# Reading the interface between a minibinder and a DUF4326 protein

The target is a DUF4326 domain-containing protein from Pseudomonadota.

Target sequence: MFRGHHKGALVPERVQLSRAKGWRMPENTVKVDRTTKWVNPFVPGKPVPVGPMKGQMVTDKRHAYMLYRSFAPLNPGLMAAARAELAGKNLACWCSKDDPYEDACHAAVLLELANAE

Starting design, a 92-residue minibinder: GRVVRRSARRLPKGRRRVIILILELNPDGKTITVTNTLIITMKKGKSREYSATWTYPKEEALEILRRYERVYGLPPNEEETAKLAAIIASNQ

Predicted complex (target, then binder):
């Protein structure tokens, strides 16, 4: 009998934000949507804002995610902040958890940065 | 010369992720090019590939390699680390 499998806080995960009446942020959860400093600077439908690929169009959500995943480890300040502020915490964003590319959310990148090692 | 690191992982729902990381000294002898190629293959074999390229001072190369290894879950590789150190030192 494994009572421990009900302890979601042991394994940090992505949480989908909701505007539904009565919905509340789970404990041990940090919001990382576009209203926070954790926003993904790569936005579908807009040009890449930095680097040698600057000006190329970000084509979709997956492209934005992969740009962020490649960029984030090059930003030591972001990595340090993620480890200091997000390690061991669930991360909440608006991206759907029913998306077949569930890992195509910048919150998934932040989970990896914060909890690497 | 260049350094290549490769990470392959299984993802939920039968997907696979392959990351190919390349660090290479540019002809200017002062900067490196960091290239990430991410390939996601769906359960049914359809795949998408994205590549991103960044330029950084060569003095940051070893630290950059280490940060990618940590995030991608790759153990340090002494041979590749020494190779990168030699590449960036040879053009000082």
């Amino acid at each position: 009998m494994f009572r421990g499998h009900h302890k979601g806080a042991l394994v940090p995960e992505r949480v989908q934000l909701s505007r539904a009446k009565g919905w509340r942020m789970p404990e041990n959860t940090v919001k990382v949507d576009r209203t926070t400093k954790w926003v993904n600077p790569f936005v579908p439908g807009k040009p890449v804002p930095v680097g040698p690929m600057k000006g190329q169009m970000v084509t979709d959500k997956r492209h934005a995610y992969m740009l962020y995943r490649s960029f984030a480890p090059l930003n030591p300040g972001l990595m340090a902040a993620a480890r200091a502020e997000l390690a061991g915490k669930n991360l909440a964003c608006w991206c759907s958890k029913d998306d077949p590319y569930e890992d195509a959310c910048h919150a998934a990148v932040l989970l990896e940065l914060a909890n690497a090692e | 010369g260049r350094v290549v690191r490769r990470s392959a992982r299984r993802l939920p729902k039968g997907r696979r992720r392959v990351i190919i990381l390349i660090l290479e000294l540019n002809p200017d002898g002062k900067t490196i090019t960091v290239t990430n190629t991410l390939i996601i293959t769906m359960k049914k074999g359809k795949s998408r590939e994205y590549s991103a390229t960044w330029t950084y001072p060569k003095e940051e190369a070893l630290e950059i390699l280490r940060r990618y290894e940590r995030v991608y879950g790759l153990p340090p590789n002494e041979e590749e680390t020494a190779k990168l150190a030699a590449i960036i030192a040879s053009n000082q």

The site centres on a largely helical stretch of the target from Arg62 to Met79, bordered by a second helical segment and by loops carrying Pro52, Asp60 and Tyr101. The binder meets it with β-strands and its first helix. All structures and binding effects here are computational predictions, not measurements.

Each variant is built on the working design, the best so far, and compared with it. Substitutions are always in the binder.

## 1. Positions 11, 55 and 56

Q: Does Leu11→Ile/Thr55→Ala/Tyr56→Asp leave binding intact?

A: No, predicted binding is severely impaired, and the variant cannot be placed reliably. Leu11 has no steady contact and Thr55 only grazes the target's Pro52, but Tyr56, on strand 4, rests against the target's Leu74. A charge beside that leucine is a plausible culprit, though it is not tested alone.

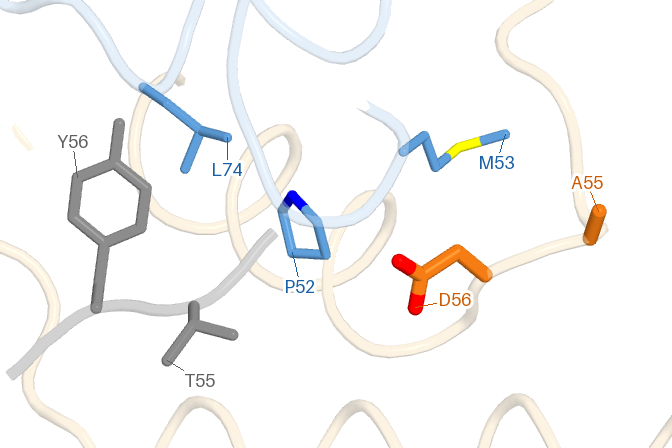
Tyr56→Asp and Thr55→Ala near target Pro52, Met53 and Leu74, with old side chains gray, new ones orange and target residues blue. Throughout, dashed lines are the polar contacts of just the one model drawn; the text counts only contacts that most of the models share.

## 2. Position 52

Q: Does the Ala52→Phe variant hold onto the target as well as before?

A: No, it is predicted to hold on far less well, with no dependable binding arrangement. Ala52, on strand 4, lightly touches the target's Met53, Leu67 and Ser70. There is probably too little room among them for a ring.

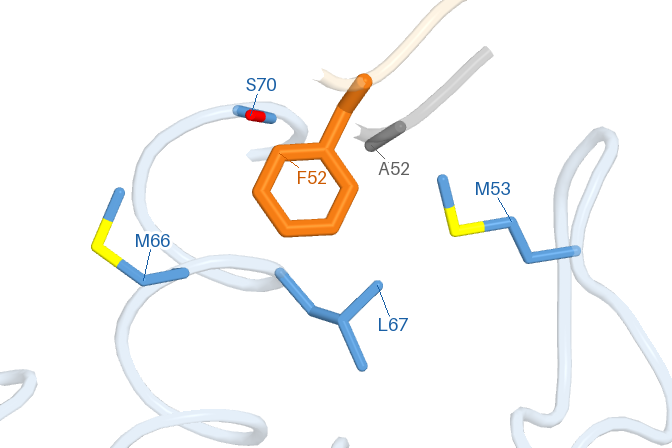
Ala52→Phe with target Met53, Met66, Leu67 and Ser70.

## 3. Position 54

Q: What does Trp54→Leu do to target engagement?

A: Stronger engagement is predicted. On strand 4, the tryptophan touches the target's Phe42, Val50, Gly51, Phe71 and Leu74 and hydrogen-bonds to its Ser70. Leucine just packs against Ser70. The binder shifts, losing its links to the target's Asp60 while bringing its own Met42 against the target's Pro100. The smaller side chain may let the whole sheet settle better. Leu54 joins the working design.

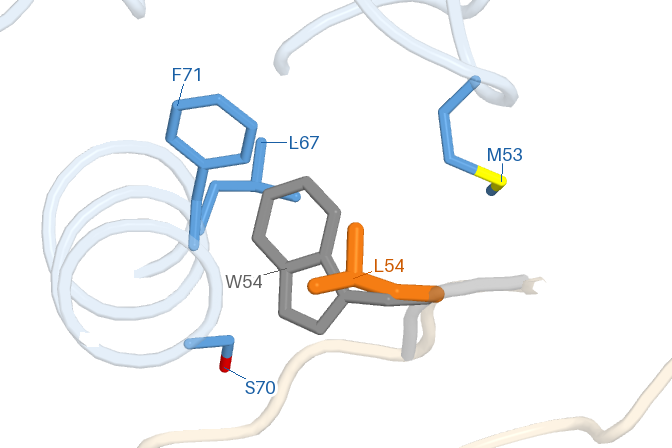
Trp54→Leu with target Met53, Leu67, Ser70 and Phe71.

## 4. Positions 52, 67 and 70

Q: Is Ala52→Asn/Arg67→Glu/Arg70→Met worth making?

A: Probably not; predicted binding falls steeply and no credible complex emerges. Ala52 now sits against the target's Met66 and Leu67, greasy surroundings for an amide. On helix 1, Arg67 contacts the target's Pro73 and Leu74, and Arg70 its Glu117. Any of these substitutions could contribute.

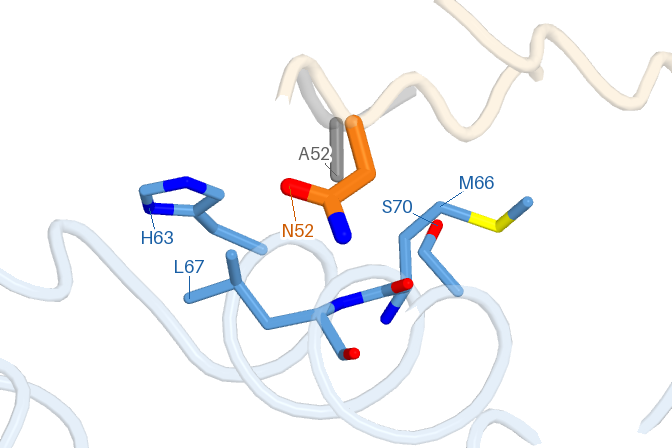
Ala52→Asn with target His63, Met66, Leu67 and Ser70.

## 5. Position 67

Q: Is Arg67→Glu alone favourable or unfavourable for binding?

A: Strongly unfavourable in the prediction, which again finds no reliable placement. Arginine lies along the target's Pro73 and Leu74 and hydrogen-bonds to the Pro73 backbone. Glutamate is shorter and cannot donate to a backbone carbonyl, which likely explains the loss. This substitution could by itself account for the previous result.

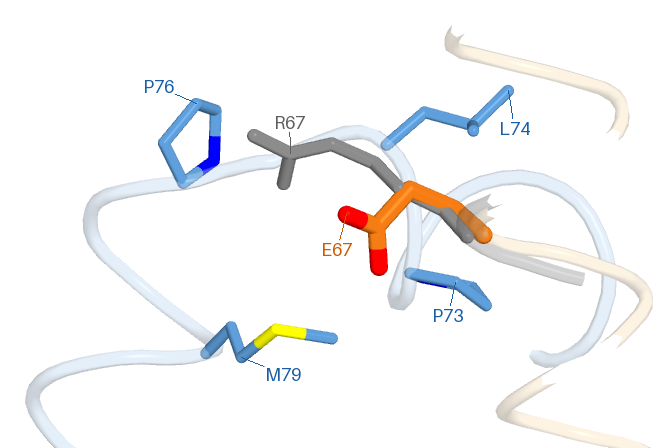
Arg67→Glu with target Pro73, Leu74, Pro76 and Met79.

## 6. Positions 17, 50 and 64

Q: Does Arg17→Trp/Tyr50→Trp/Ile64→Lys make a better, worse or equivalent binder?

A: A much worse binder is predicted, with its position left uncertain. Arg17, on strand 2, forms a salt bridge with the target's Glu112. Tyr50, on strand 4, nestles against the target's Arg62, Met66 and Ala104, and Ile64, on helix 1, against its Leu74. The variant removes a charge pair, enlarges a ring and puts charge on a hydrophobic contact, so blame cannot be assigned.

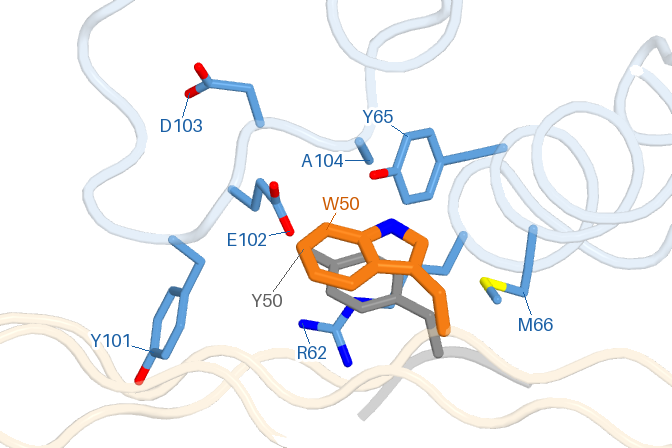
Tyr50→Trp with target residues including Arg62, Met66, Tyr101 and Ala104.

## 7. Positions 36, 48 and 49

Q: Does binding survive Asn36→Tyr/Arg48→Leu/Glu49→Gln intact?

A: No, predicted binding suffers badly, and no trustworthy complex is found. Asn36, on strand 3, hydrogen-bonds to the target's Ser70 and touches its Met66, where tyrosine may be too bulky. Leucine cannot keep Arg48's salt bridge to the target's Asp99. Glu49 has no regular partner, making it the weakest suspect.

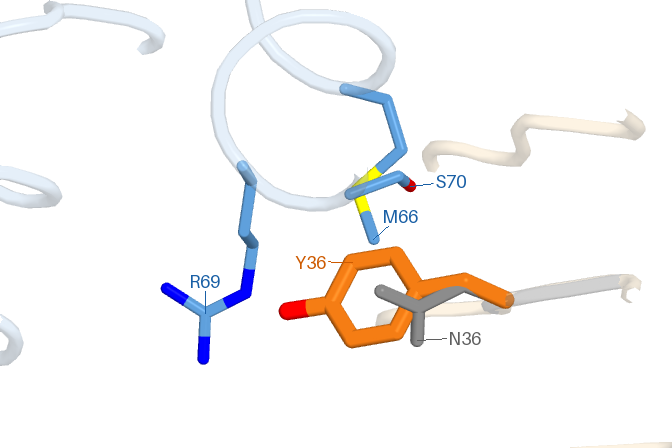
Asn36→Tyr with target Met66, Arg69 and Ser70.

## 8. Positions 15, 67 and 68

Q: Does the Arg15→Asn/Arg67→Asn/Tyr68→Phe variant keep its hold on the target?

A: No, the modelled hold is far weaker. The original residues hydrogen-bond to the target's backbone at Pro100, Pro73 and Ser70, respectively. Afterwards, Asn15 only brushes the target's Tyr101, and Asn67 and Phe68 make no steady contact. Asparagine probably lacks the reach, and phenylalanine lacks the hydroxyl, but their separate costs are unknown.

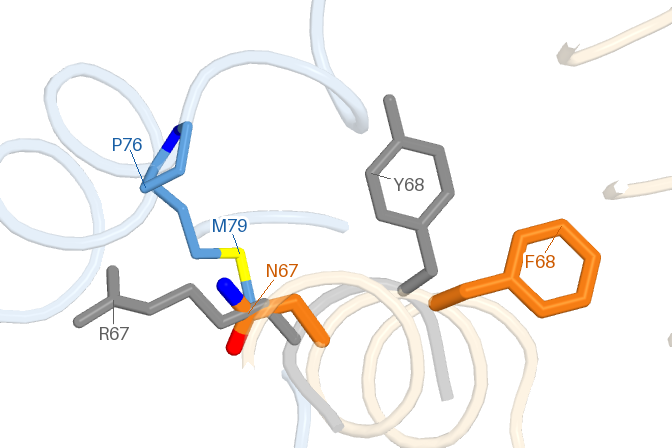
Arg67→Asn and Tyr68→Phe with target Pro76 and Met79.

## 9. Positions 50, 67 and 68

Q: What should we expect of target engagement after Tyr50→Lys/Arg67→Asn/Tyr68→Trp?

A: Probably much weaker engagement; the variant has no convincing placement. Lysine would bring positive charge to where Tyr50 meets the target's Arg62. The other substitutions again remove the side chains that bond to the target's backbone at Pro73 and Ser70. These effects may add up.

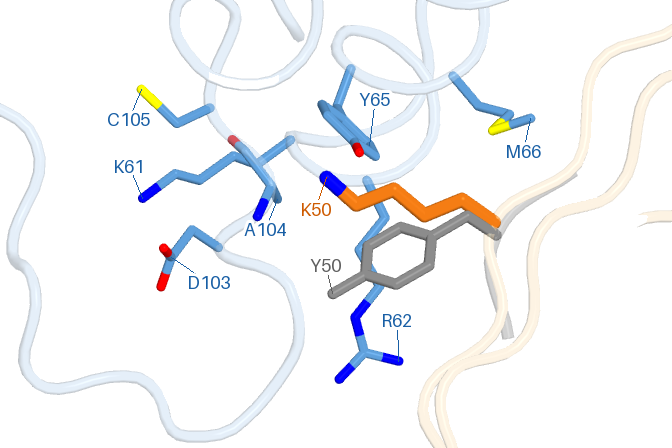
Tyr50→Lys with target residues including Arg62, Tyr65, Met66 and Ala104.

## 10. Positions 10, 34 and 51

Q: How about Arg10→Lys/Val34→Ile/Ser51→Gln: is it worth it?

A: Probably, yes. A gain in binding is predicted. Positions 10 and 34, on strands 1 and 3, have no steady target contact before or after, and position 51, on strand 4, skims the target's His63 and Met66 either way. The contacts do not explain the gain. All three substitutions enter the working design.

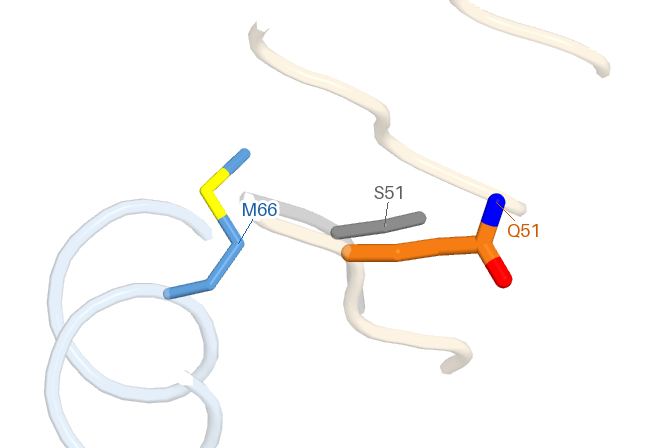
Ser51→Gln with target Met66.

## 11. Positions 42, 53 and 56

Q: Is Met42→Ile/Thr53→Ile/Tyr56→Val favourable or unfavourable for binding?

A: Favourable, as computed. On strand 3, Met42 lies against the target's Pro100 and Tyr101; Ile42 keeps the Tyr101 contact and adds a backbone hydrogen bond to it. Ile53 packs against the target's Pro52 and Met53, where threonine made only glancing contact. Val56 gives up the target's Pro52 but keeps its Leu74.

The binder shifts, trading salt bridges to the target's Glu112 and Asp99 for hydrogen bonds from Arg17 to the target's Tyr65 and from Tyr50 to its Asp60. Branched hydrophobic side chains suit strands and these nonpolar patches, though the credit belongs to the set. All three carry forward.

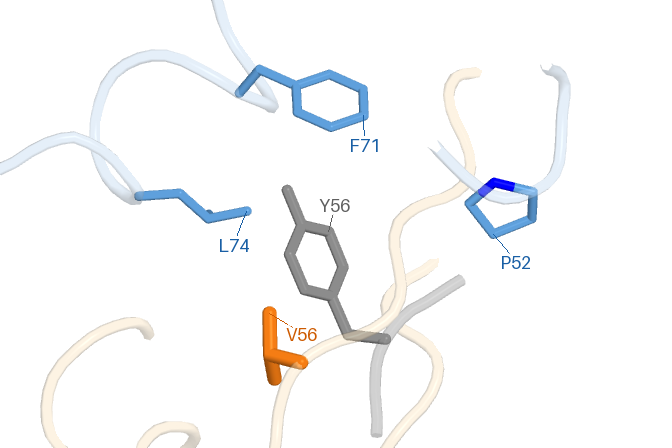
Tyr56→Val with target Pro52, Phe71 and Leu74.

## 12. Positions 43, 54 and 55

Q: Is the Lys43→Tyr/Leu54→Glu/Thr55→Ser variant a better, worse or equivalent binder?

A: A far worse binder, by prediction. Leu54 now contacts the target's Ser70, Phe71 and Leu74. Glutamate hydrogen-bonds to Ser70 and still meets Leu74 but loses Phe71, and the binder's Asn36 loses its own bond to Ser70. Positions 43 and 55 have little contact to give up, so charge in this hydrophobic patch is the likeliest cause.

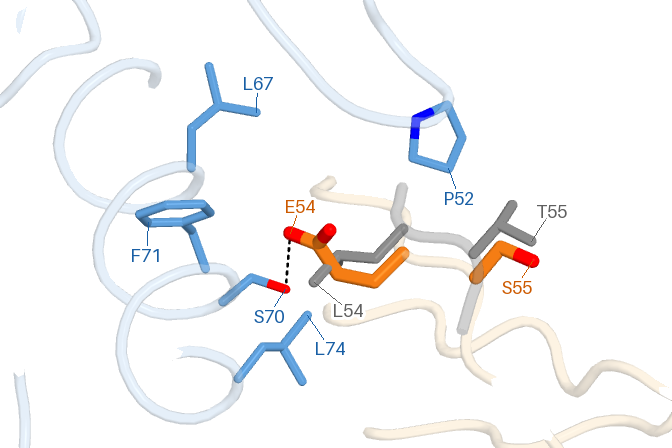
Leu54→Glu and Thr55→Ser with target Pro52, Leu67, Ser70, Phe71 and Leu74.

## 13. Positions 42, 44 and 70

Q: Does Ile42→Asp/Lys44→Asn/Arg70→Lys leave binding intact?

A: No, it impairs predicted binding. Asp42 loses isoleucine's packing and backbone bond with the target's Tyr101, and Lys70 only grazes the target's Glu117, on which arginine rested. Position 44, in a loop, stays out of steady contact. The binder shifts, and its bonds to the target's Tyr65 and Asp60 disappear.

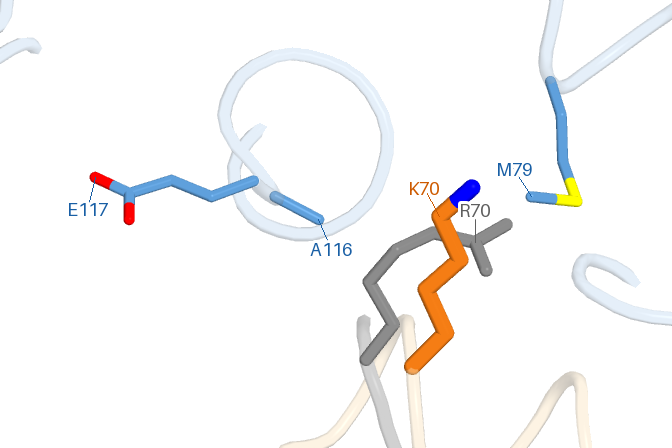
Arg70→Lys with target Met79, Ala116 and Glu117.

## 14. Positions 43, 48 and 50

Q: Does the Lys43→Arg/Arg48→Phe/Tyr50→Trp variant hold on as well as before?

A: No, it is expected to hold on much less well. Phe48 gains contact with the target's Tyr101, and Trp50 leans on its Arg62, Met66 and Tyr101, while Arg43 makes no steady contact. However, Tyr50's hydrogen bond to the target's Asp60 goes, as do bonds to its Tyr65 and His63. Added aromatic packing apparently cannot replace those polar links.

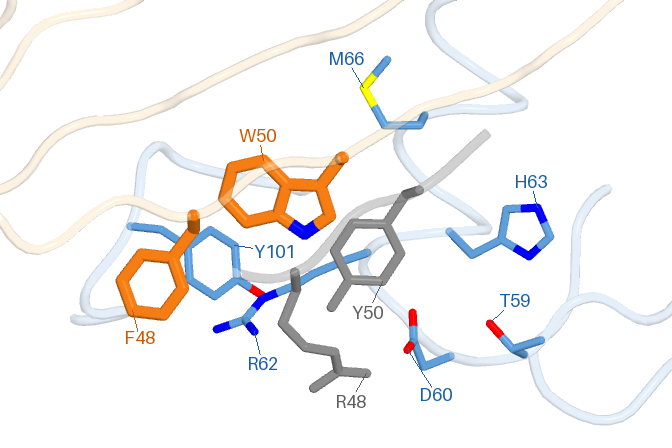
Tyr50→Trp and Arg48→Phe with target residues including Asp60, Arg62, His63, Met66 and Tyr101.

## 15. Position 42

Q: What is the consequence of Ile42→Ser for target engagement?

A: Probably weaker engagement. Serine still touches the target's Tyr101, but the backbone hydrogen bond is gone, along with the binder's bonds to the target's Tyr65 and Asp60. Arg17 regains its salt bridge to the target's Glu112, without making up the loss. Isoleucine's branched bulk may hold the strand where its backbone can bond.

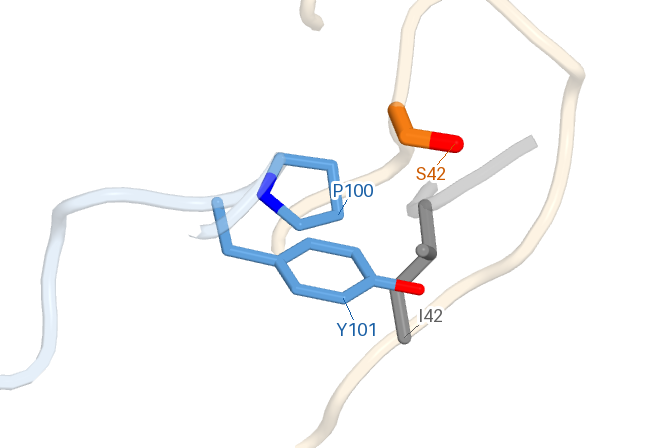
Ile42→Ser with target Pro100 and Tyr101.

## 16. Positions 36, 42 and 48

Q: Would Asn36→Gln/Ile42→His/Arg48→Val be worthwhile?

A: Probably not; binding is predicted to fall. Gln36 keeps the hydrogen bond to the target's Ser70 and adds one to its Arg69. His42 and Val48 both touch the target's Tyr101, but the backbone bond there is lost. The binder shifts and again gives up its bonds to the target's Tyr65 and Asp60. This resembles the other Ile42 replacements, so glutamine's own effect remains unclear.

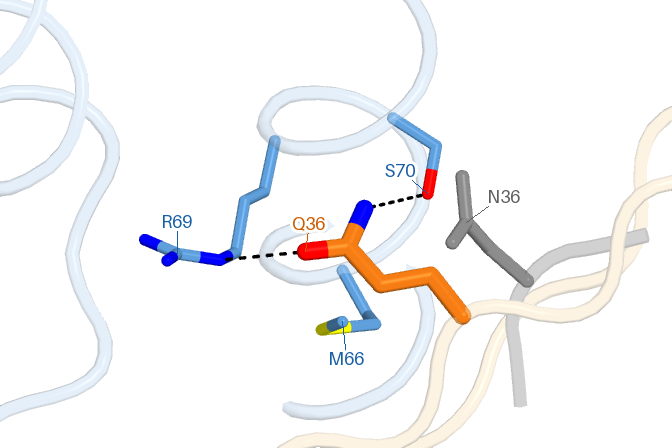
Asn36→Gln with target Met66, Arg69 and Ser70.

## 17. Position 70

Q: Is Arg70→Lys alone favourable or unfavourable for binding?

A: Neither; it looks neutral in the prediction. Lysine keeps the positive charge and the contact with the target's Glu117, though it also approaches the target's like-charged Arg83. The working design retains arginine. This points toward Ile42→Asp as the likelier cause of the loss in variant 13.

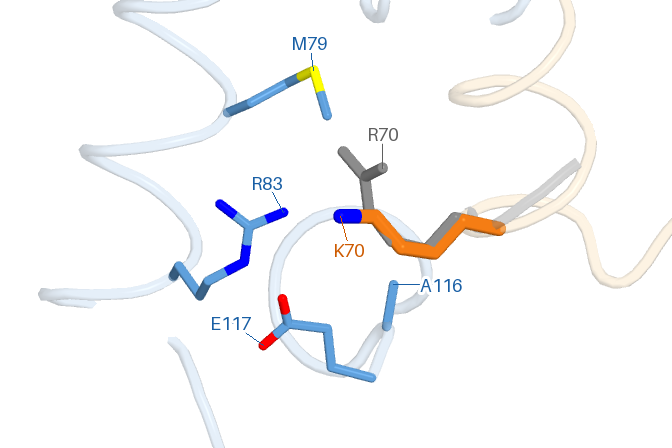
Arg70→Lys with target Met79, Arg83, Ala116 and Glu117.

## 18. Position 36

Q: Does Asn36→Thr give a better, worse or equivalent binder?

A: A much worse binder is predicted. Asparagine both touches and hydrogen-bonds to the target's Ser70, whereas threonine rests against its Met66 instead. The binder shifts, losing its bonds to the target's Tyr65 and Asp60. Threonine is polar too, but seemingly lacks the reach or geometry for Ser70.

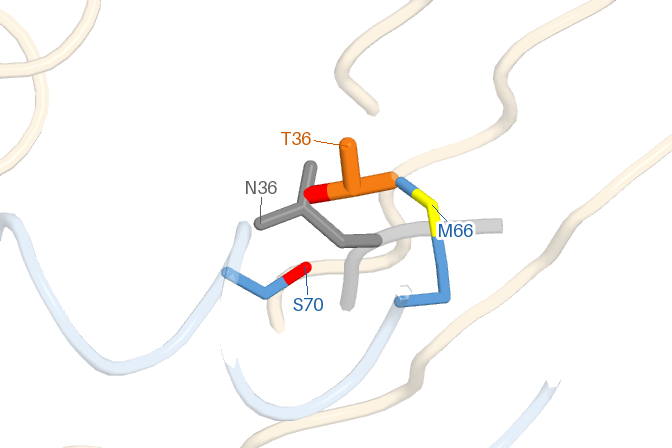
Asn36→Thr with target Met66 and Ser70.

## 19. Positions 56, 68 and 70

Q: Does Val56→Ala/Tyr68→Arg/Arg70→Lys leave binding intact?

A: No, predicted binding drops sharply. Alanine scarcely reaches the target's Leu74, which valine covered. Arg68 only skims the target's Arg69 and Ser70, losing tyrosine's bond to the Ser70 backbone and its packing on Pro73. Lys70 loses steady contact too, but because it is neutral alone, the other two substitutions are the stronger suspects.

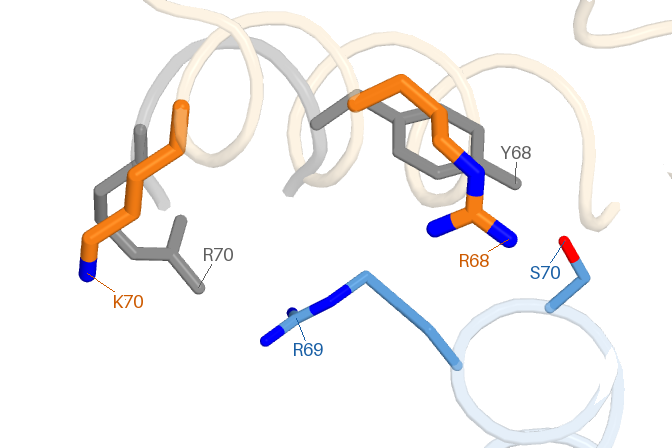
Tyr68→Arg and Arg70→Lys with target Arg69 and Ser70.

## What this target wants from a binder

The best design overall is variant 11, which adds Arg10→Lys/Val34→Ile/Met42→Ile/Ser51→Gln/Thr53→Ile/Trp54→Leu/Tyr56→Val to the start. It is predicted to bind far better than the starting design, with a confidently modelled interface.

Final sequence: GRVVRRSARKLPKGRRRVIILILELNPDGKTITITNTLIITIKKGKSREYQAILTVPKEEALEILRRYERVYGLPPNEEETAKLAAIIASNQ

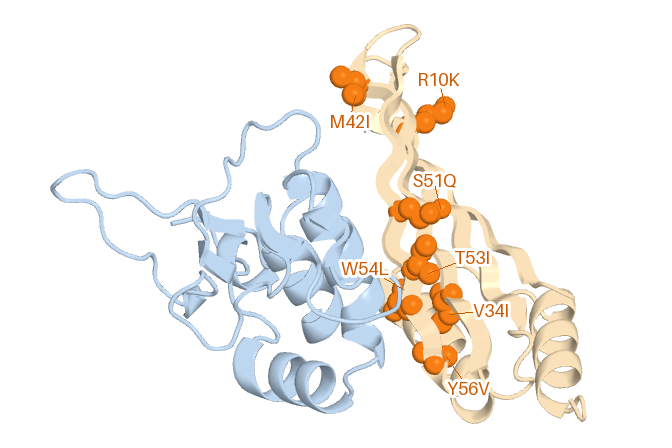
The final complex, with the target pale blue, the binder pale orange and side chains that differ from the start as orange spheres.

The predictions favor moderate-sized hydrophobic side chains along the binder's strands: leucine at 54 against the target's Phe71 and Leu74, and isoleucine at 42 against its Tyr101. Ile53 against the target's Pro52 and Met53, and Val56 and Ile64 against its Leu74, fit the same pattern, though none is tested alone. Binder position 52, facing the target's Leu67, seems to need a small residue.

They also favor precisely placed hydrogen bonds. Single substitutions support Asn36 to the target's Ser70 and Arg67 to its Pro73 backbone. Combined substitutions suggest keeping Tyr68 for the target's Ser70 backbone, Tyr50 for its Asp60, Arg15 for its Pro100 backbone and Arg17 for its Tyr65. Binder position 70 accepts arginine or lysine.

The predictions disfavor a bulky ring at binder positions 52 or 54, polar replacements for Ile42, threonine at 36, glutamate at 67 and, less certainly, charge beside the target's Leu74. A new local contact is a poor trade when it costs hydrogen bonds across the rest of the site.